# Edits to a helical minibinder against Streptomyces chorismate mutase

The surface of Streptomyces chorismate mutase covered by the binder was mostly helical, with leucine and methionine side chains lying among arginines, acidic residues and other polar groups. All structures and binding outcomes described here were computed, not measured.

Target sequence: MSTETARTTPRPATPGTGEDGESGDATAGATAAARSRIDELDGRIIALVQERRTVSAGIQRARVEAGGRRVELAREMEILDRYRGELGRPGTQLAMTLLALCRGQL

Starting 66-residue minibinder: ESEEEEEEERYKREQKELALEYFALVLAANGGEFTPEMEEFFKKILEMLKEEGVDVSLEELKKAAQ

In silico complex, binder last:
Amino acid sequence: MSTETARTTPRPATPGTGEDGESGDATAGATAAARSRIDELDGRIIALVQERRTVSAGIQRARVEAGGRRVELAREMEILDRYRGELGRPGTQLAMTLLALCRGQL
Amino acid sequence: ESEEEEEEERYKREQKELALEYFALVLAANGGEFTPEMEEFFKKILEMLKEEGVDVSLEELKKAAQ
């Protein structure tokens, strides 16, 4: 915890110590931490979606250049089934939106 | 006086509209033609949605694609 030399040498302001520093307002801190965690998760989700869009666009471009179809319907169905199975009804709608987002325009 | 029925009806309508938008986009991405392969794809998804309480017909899909 606090020691005799704390102010002279700046510590990396990194992870909180494992010490039992109980604050009197732990509820406000817990809510703020949870909100920060959600923001972090959203950032990761968005990044994955953007990566998926990039990969999908490359695949579609390669297929079109080779004279193939832009959309593989069997794959589309597999993706929809997976999202529905893992996330339920909201997952079906999520997957439809995600696939549309990754389709791009020509 | 059934607030529950009104909420369920709104939910189903919104889900139906989202599904129709998705189908229109998939159709357009594949050239806008209702091939037999495309029909099979839509029919499987229509069954999936029907199990989830959302009733969309193949005719509604074809109309929405225009």
């Amino acid at each position: 915890m606090s020691t005799e030399t704390a102010r002279t040498t700046p510590r990396p302001a990194t992870p909180g110590t494992g010490e039992d520093g109980e604050s009197g307002d732990a509820t406000a801190g817990a809510t703020a931490a949870a909100r920060s965690r959600i923001d972090e998760l959203d950032g990761r989700i968005i990044a994955l979606v953007q990566e998926r869009r990039t990969v999908s666009a490359g695949i579609q471009r390669a297929r079109v250049e080779a004279g193939g179809r832009r959309v593989e319907l069997a794959r589309e169905m597999e993706i929809l089934d997976r999202y529905r199975g893992e996330l339920g009804r909201p997952g079906t709608q999520l997957a439809m939106t995600l696939l549309a987002l990754c389709r791009g325009q020509l | 006086e059934s607030e529950e029925e009104e909420e369920e009806e709104r939910y189903k309508r919104e889900q139906k509209e989202l599904a129709l938008e998705y189908f229109a986009l998939v159709l357009a991405a594949n050239g806008g033609e209702f091939t037999p392969e495309m029909e099979e794809f839509f029919k499987k998804i229509l069954e999936m949605l029907k199990e989830e309480g959302v009733d969309v017909s193949l005719e509604e899909l074809k109309k929405a694609a225009q």

Each mutant was made from, and compared with, the parent sequence, meaning the best design up to that point.

## Phe41Trp and Glu52Met

Both edits lay in helix 2 of the starting binder, which could not be placed reliably on the target, so the original contacts were unknown. Next to the parent sequence, this mutant was predicted to bind worse. Its placement was also uncertain, leaving the loss unexplained.

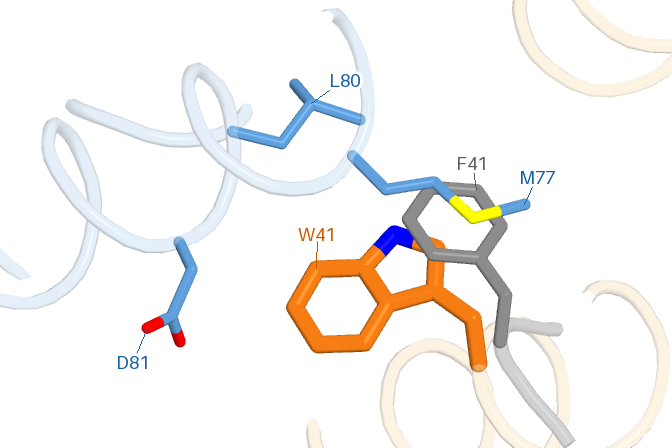
Phe41Trp is shown with the old binder laid onto the new pose, the old side chain gray, the new one orange, and target Met77, Leu80 and Asp81 blue. Here and below, any dashes link polar atoms that lie close in one sampled model; the text follows the consensus of the predictions, so the two can differ.

## Glu52Gln

This edit removed the charge of Glu52, whose partners were unknown, while keeping its shape. Predicted binding was essentially unaffected, and the binder's position remained unresolved.

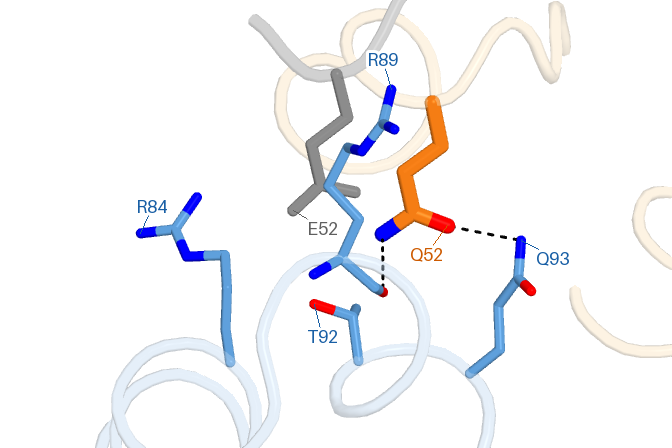
Glu52Gln is shown with target Arg84, Arg89, Thr92 and Gln93.

## Tyr22Trp

In helix 1, Tyr22, also without assignable contacts, received a larger ring. The mutant was expected to bind more weakly than the parent sequence. No dependable structure emerged to show why.

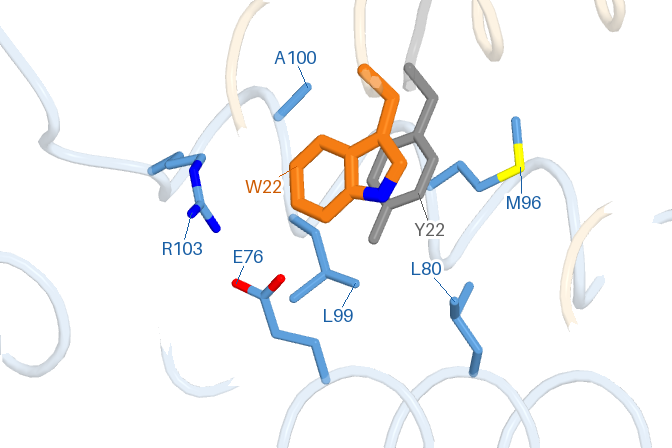
Tyr22Trp is shown with target Glu76, Leu80, Met96, Leu99, Ala100 and Arg103.

## Tyr22Lys and Asn30Tyr

Two helix 1 residues with undetermined contacts were replaced together. Relative to the parent sequence, the mutant was modelled to bind about equally well. Lys22 formed a salt bridge with target Glu76 and lay against Met77 and Leu80, while Tyr30 met target Gln93 and Met96. The lysine also approached target Arg103, and repulsion may have offset any gain. The edits were not kept.

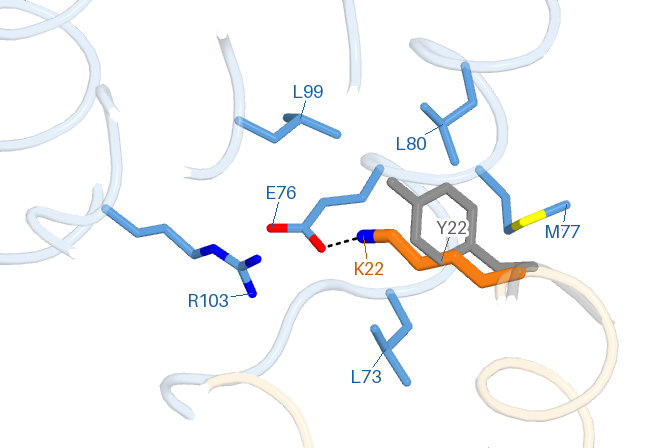
Tyr22Lys is shown with target Glu76, Met77, Leu80 and Arg103, with the old binder laid onto the new pose.

## Tyr11Trp and Glu52Tyr

Large aromatics replaced Tyr11 in helix 1 and Glu52 in helix 2, neither of which had known partners. Computed binding was little changed. The binder still lacked a well-defined position, and the starting design remained the parent sequence.

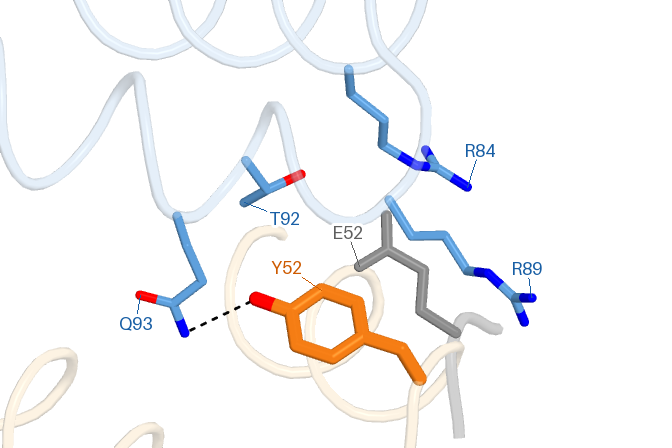
Glu52Tyr is shown with target Arg84, Arg89, Thr92 and Gln93.

## Gln15Thr

Gln15 in helix 1, whose contacts were likewise unknown, became a shorter, branched threonine. The mutant was expected to bind far more strongly and became the parent sequence. The binder now had a defined position, with Thr15 hydrogen-bonded to target Gln93. A hydroxyl held near the backbone may have let the helix settle against the target where the long, flexible glutamine did not.

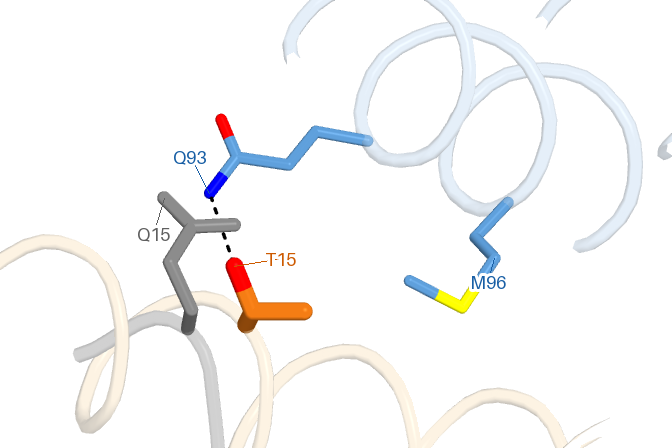
Gln15Thr is shown with target Gln93 and Met96.

## Leu18Phe and Thr35Ser

Leu18 in helix 1 had rested on target Gln93 and Met96, and loop residue Thr35 had grazed target Arg69. Next to the parent sequence, the mutant was predicted to bind far worse. Phe18 kept Gln93 but lost Met96, which binder Leu49 now touched, and Ser35 had no lasting contact. The rigid ring may have fitted poorly beside the methionine, although the two edits were not tested separately.

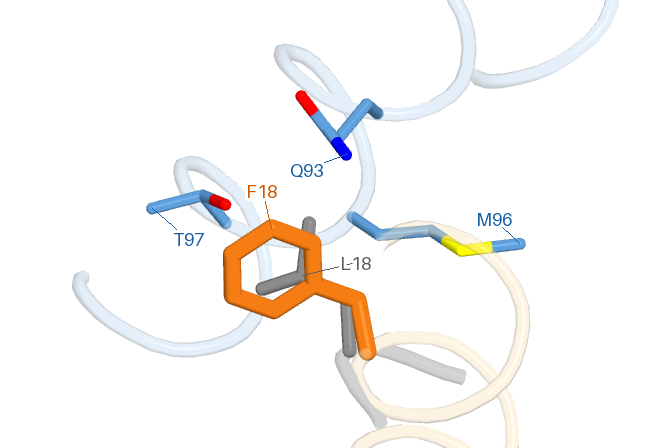
Leu18Phe is shown with target Gln93, Met96 and Thr97.

## Glu21Gly

This edit removed the side chain of Glu21, a helix 1 residue with no persistent target contact. Modelled binding was about the same, and the edit was not retained. Glycine found no partner either, consistent with a position outside the interface.

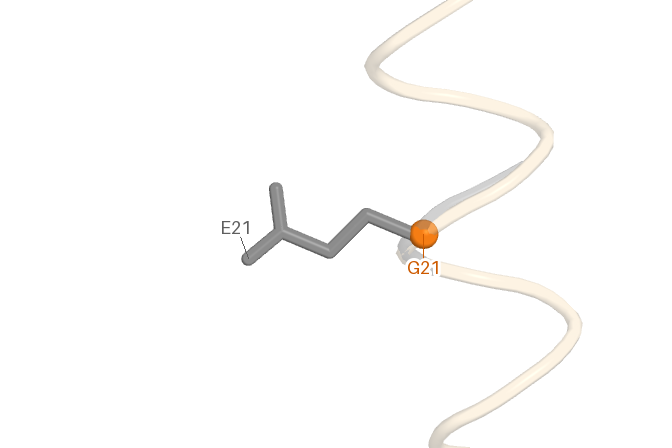
Glu21Gly is shown with no target residue near enough to draw.

## Tyr11Phe, Leu18Ile and Leu25Ser

Along helix 1, Tyr11 had lain against target Arg89 and Gln93, Leu18 against Gln93 and Met96, and Leu25 against Ala100. Stronger binding was predicted for this mutant, and all three edits were carried forward.

Phe11 added a contact with target Pro90, Ile18 kept the leucine's partners, and Ser25 hydrogen-bonded to target Arg103. Meanwhile, binder Tyr22 stopped packing against target Glu76, and binder Asn30 lost its hydrogen bonds to the target backbone at Arg70 and Val71. A less polar ring near the proline and a hydroxyl near the arginine plausibly outweighed these losses, but no single edit could be credited.

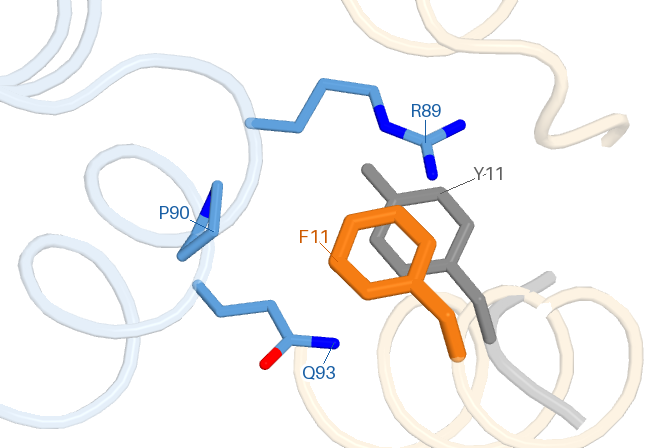
Tyr11Phe is shown with target Arg89, Pro90 and Gln93.

## Glu3Pro and Lys62Phe

Neither Glu3, at the start of helix 1, nor Lys62, in helix 3, had engaged the target consistently. Predicted binding was enhanced by the pair, which entered the parent sequence. The new residues also stayed clear of the target, and binder Glu37 ceased to rest on target Leu73. The contacts did not explain the gain.

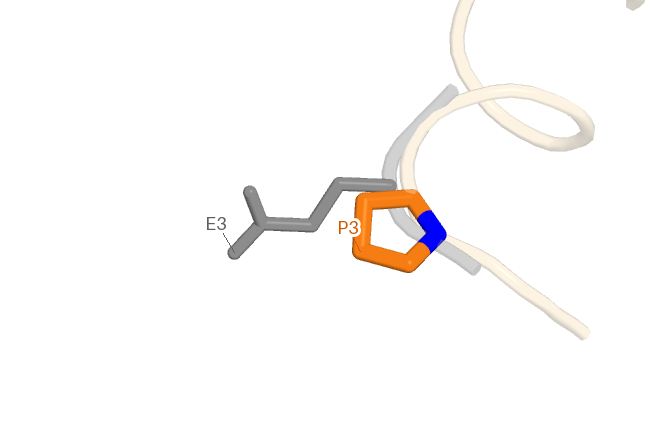
Glu3Pro is shown with no target residue near enough to draw.

## Glu14Ala, Val26Phe and Glu52Arg

In helix 1, Glu14 had brushed target Gln93, and Val26 had lightly touched Val71, Leu73, Glu76 and Arg103. Binder Glu52 had formed a salt bridge with target Arg84, a backbone hydrogen bond to Arg89 and a hydrogen bond to Thr92, also lying against the latter two. The mutant was expected to bind far more weakly than the parent sequence.

Ala14 lost contact, Phe26 settled on target Val71 and Leu73, and Arg52 still touched target Arg89 but put a positive charge beside Arg84. Binder Glu51 lost its salt bridge to Arg84, while binder Ala19 and Ile45 came away from target Met96 and Met77, respectively. Charge repulsion was a likely contributor, though the other edits could have shared the cost.

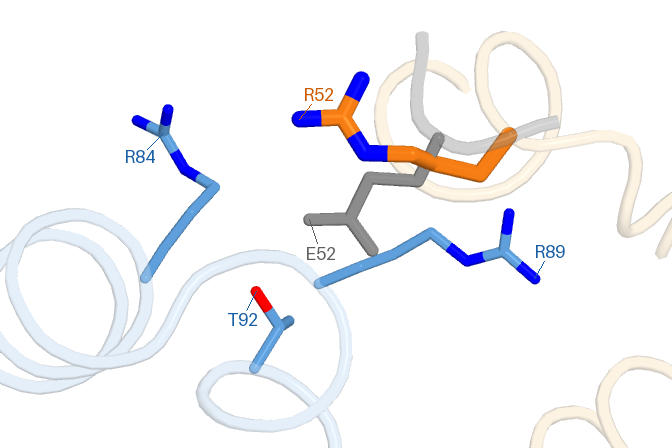
Glu52Arg is shown with target Arg84, Arg89 and Thr92.

## Ala19Pro, Asn30Thr and Phe41Trp

Ala19 had sat against target Met96, Asn30 had no stable partner, and Phe41 had covered target Leu73, Glu76 and Met77. Compared with the parent sequence, the mutant was computed to bind far worse.

Pro19 touched target Gln93 and Met96, Thr30 grazed Val71, and Trp41 hydrogen-bonded to the Leu73 backbone but left Met77. Binder Leu49 gained contact with Met96, whereas binder Glu8 lost its salt bridge to target Arg89 and Phe11 lost Arg89 and Gln93. Proline, which lacks the backbone NH a helix needs, may have distorted helix 1. Tryptophan may also have been too bulky: both mutants carrying it lost ground, although neither isolated it.

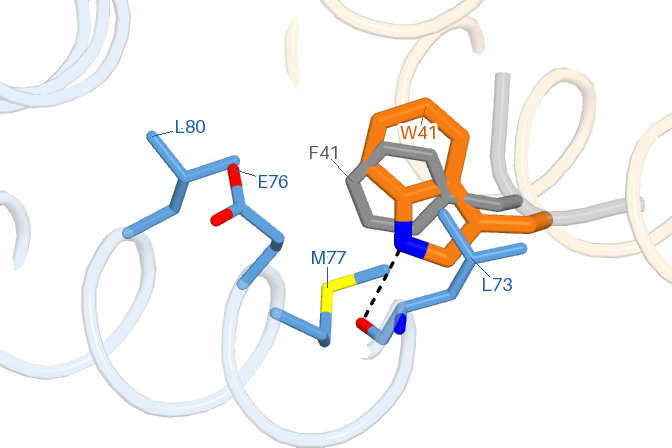
Phe41Trp is shown with target Leu73, Glu76, Met77 and Leu80.

## Ala19Leu and Glu52Ala

These edits enlarged Ala19, which touched target Met96, and truncated Glu52, which engaged target Arg84, Arg89 and Thr92. Predicted binding was largely unaffected, and the parent sequence was retained.

Leu19 stayed on Met96, and Ala52 kept only its packing and backbone hydrogen bond with Arg89. Binder Phe41 gained target Leu80, while Ile45 lost Met77 and Glu51 lost its salt bridge. The salt bridges to Arg84 therefore appeared dispensable, unless the leucine compensated for them.

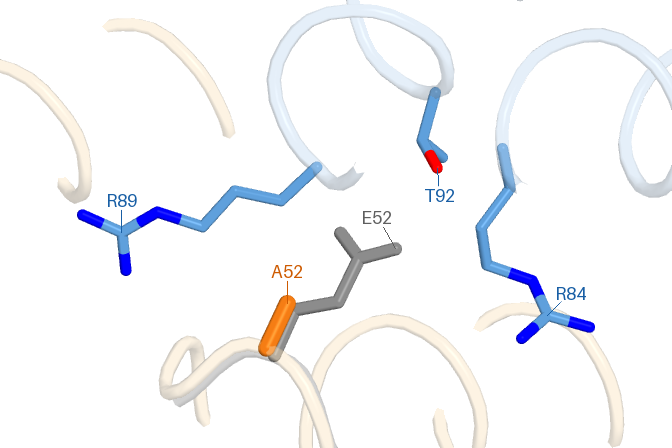
Glu52Ala is shown with target Arg84, Arg89 and Thr92.

## Glu37Ala, Met48Tyr and Leu49Ile

In helix 2, Met48 had rested on target Arg84, while Glu37 had only skimmed target Leu73, as Leu49 had Thr92 and Met96. Weaker binding than the parent sequence was expected for this mutant. Ala37 and Ile49 remained marginal, Tyr48 spanned target Met77, Asp81 and Arg84 with a hydrogen bond to Asp81, and binder Phe41 reached target Leu80. These added contacts did not account for the decline.

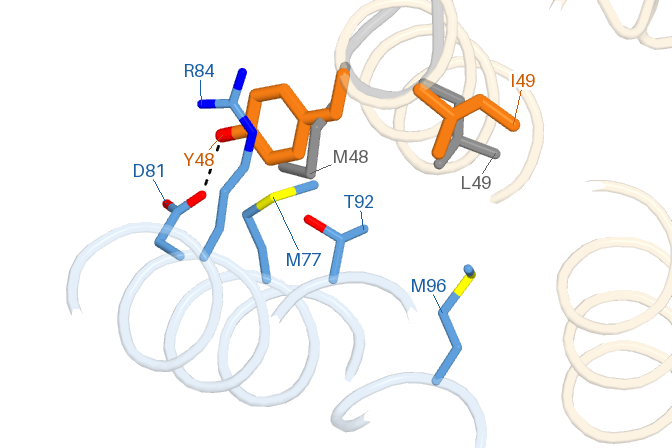
Met48Tyr and Leu49Ile are shown with target Met77, Asp81, Arg84, Thr92 and Met96.

## Ser25Lys, Phe41Tyr and Met48Glu

Ser25 had touched target Ala100 and hydrogen-bonded to Arg103, Phe41 had covered Leu73, Glu76 and Met77, and Met48 had lain along Arg84. Next to the parent sequence, the mutant was predicted to bind far worse.

Lys25 bonded to the Ala100 backbone and lay against Arg103, Tyr41 kept the same neighbours, and Glu48 formed a salt bridge with Arg84 but approached target Asp81. Binder Ile18, Tyr22 and Glu37 gained target Thr97, Ala100 and Leu73, respectively. Bringing lysine to an arginine and glutamate to an aspartate may have outweighed these gains, but the individual effects were unresolved.

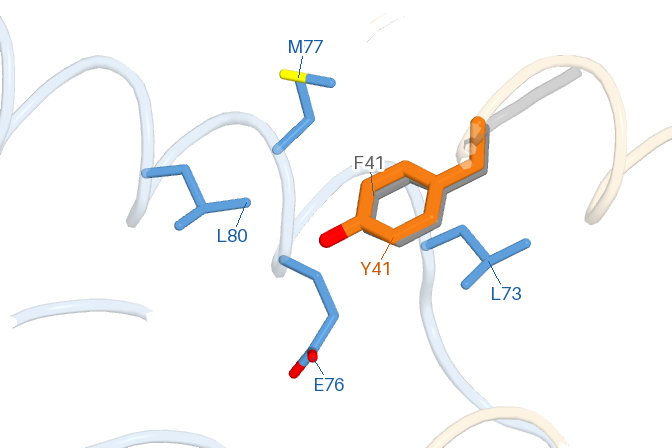
Phe41Tyr is shown with target Leu73, Glu76, Met77 and Leu80.

## Phe41His

Here the ring covering target Leu73, Glu76 and Met77 was made smaller and more polar. Computed binding was about unchanged, and phenylalanine was kept. His41 held the same partners, although binder Ile45 lost Met77, suggesting that either compact ring could serve here.

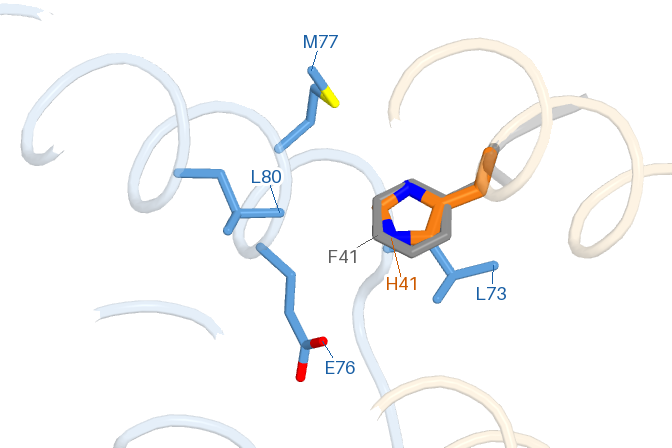
Phe41His is shown with target Leu73, Glu76, Met77 and Leu80.

## The final design

The best design combined Glu3Pro, Tyr11Phe, Gln15Thr, Leu18Ile, Leu25Ser and Lys62Phe. It was predicted to bind far better than the starting design, through a confidently modelled interface.

Final sequence: ESPEEEEEERFKRETKEIALEYFASVLAANGGEFTPEMEEFFKKILEMLKEEGVDVSLEELFKAAQ

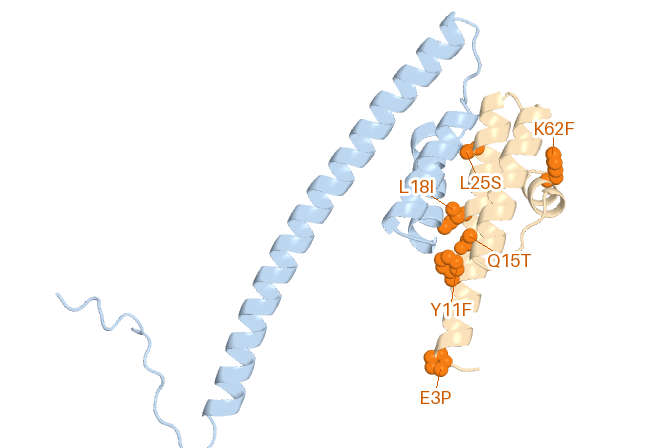
The final complex is shown with the target pale blue, the binder pale orange and the side chains that differ from the start as orange spheres.

## What the predictions favored

Binder helices 1 and 2 carried the modelled interface. In helix 1, the predictions most clearly favored threonine at position 15, hydrogen-bonded to target Gln93. Around it, Glu8 paired with target Arg89, Phe11 lay against Arg89 and Gln93, and the aliphatic Ile18 and Ala19 covered Met96. Binder Tyr22 bonded to target Glu76 while resting on Leu80, Met96 and Leu99, and the small Ser25 and Ala29 met Arg103.

In helix 2, a compact ring at position 41 suited target Leu73, Glu76 and Met77, supported by binder Met38, Lys44 and Ile45. The flexible, uncharged Met48 lay along target Arg84, which paired with binder Glu51 and Glu52, although alanine at 52 was tolerated alongside Ala19Leu.

The predictions disfavored tryptophan at 22 in the starting design. On the less direct evidence of combined edits, they also argued against like charges near target Asp81, Arg84 and Arg103, proline in the middle of helix 1, and bulkier rings at binder positions 18, 41 and 48.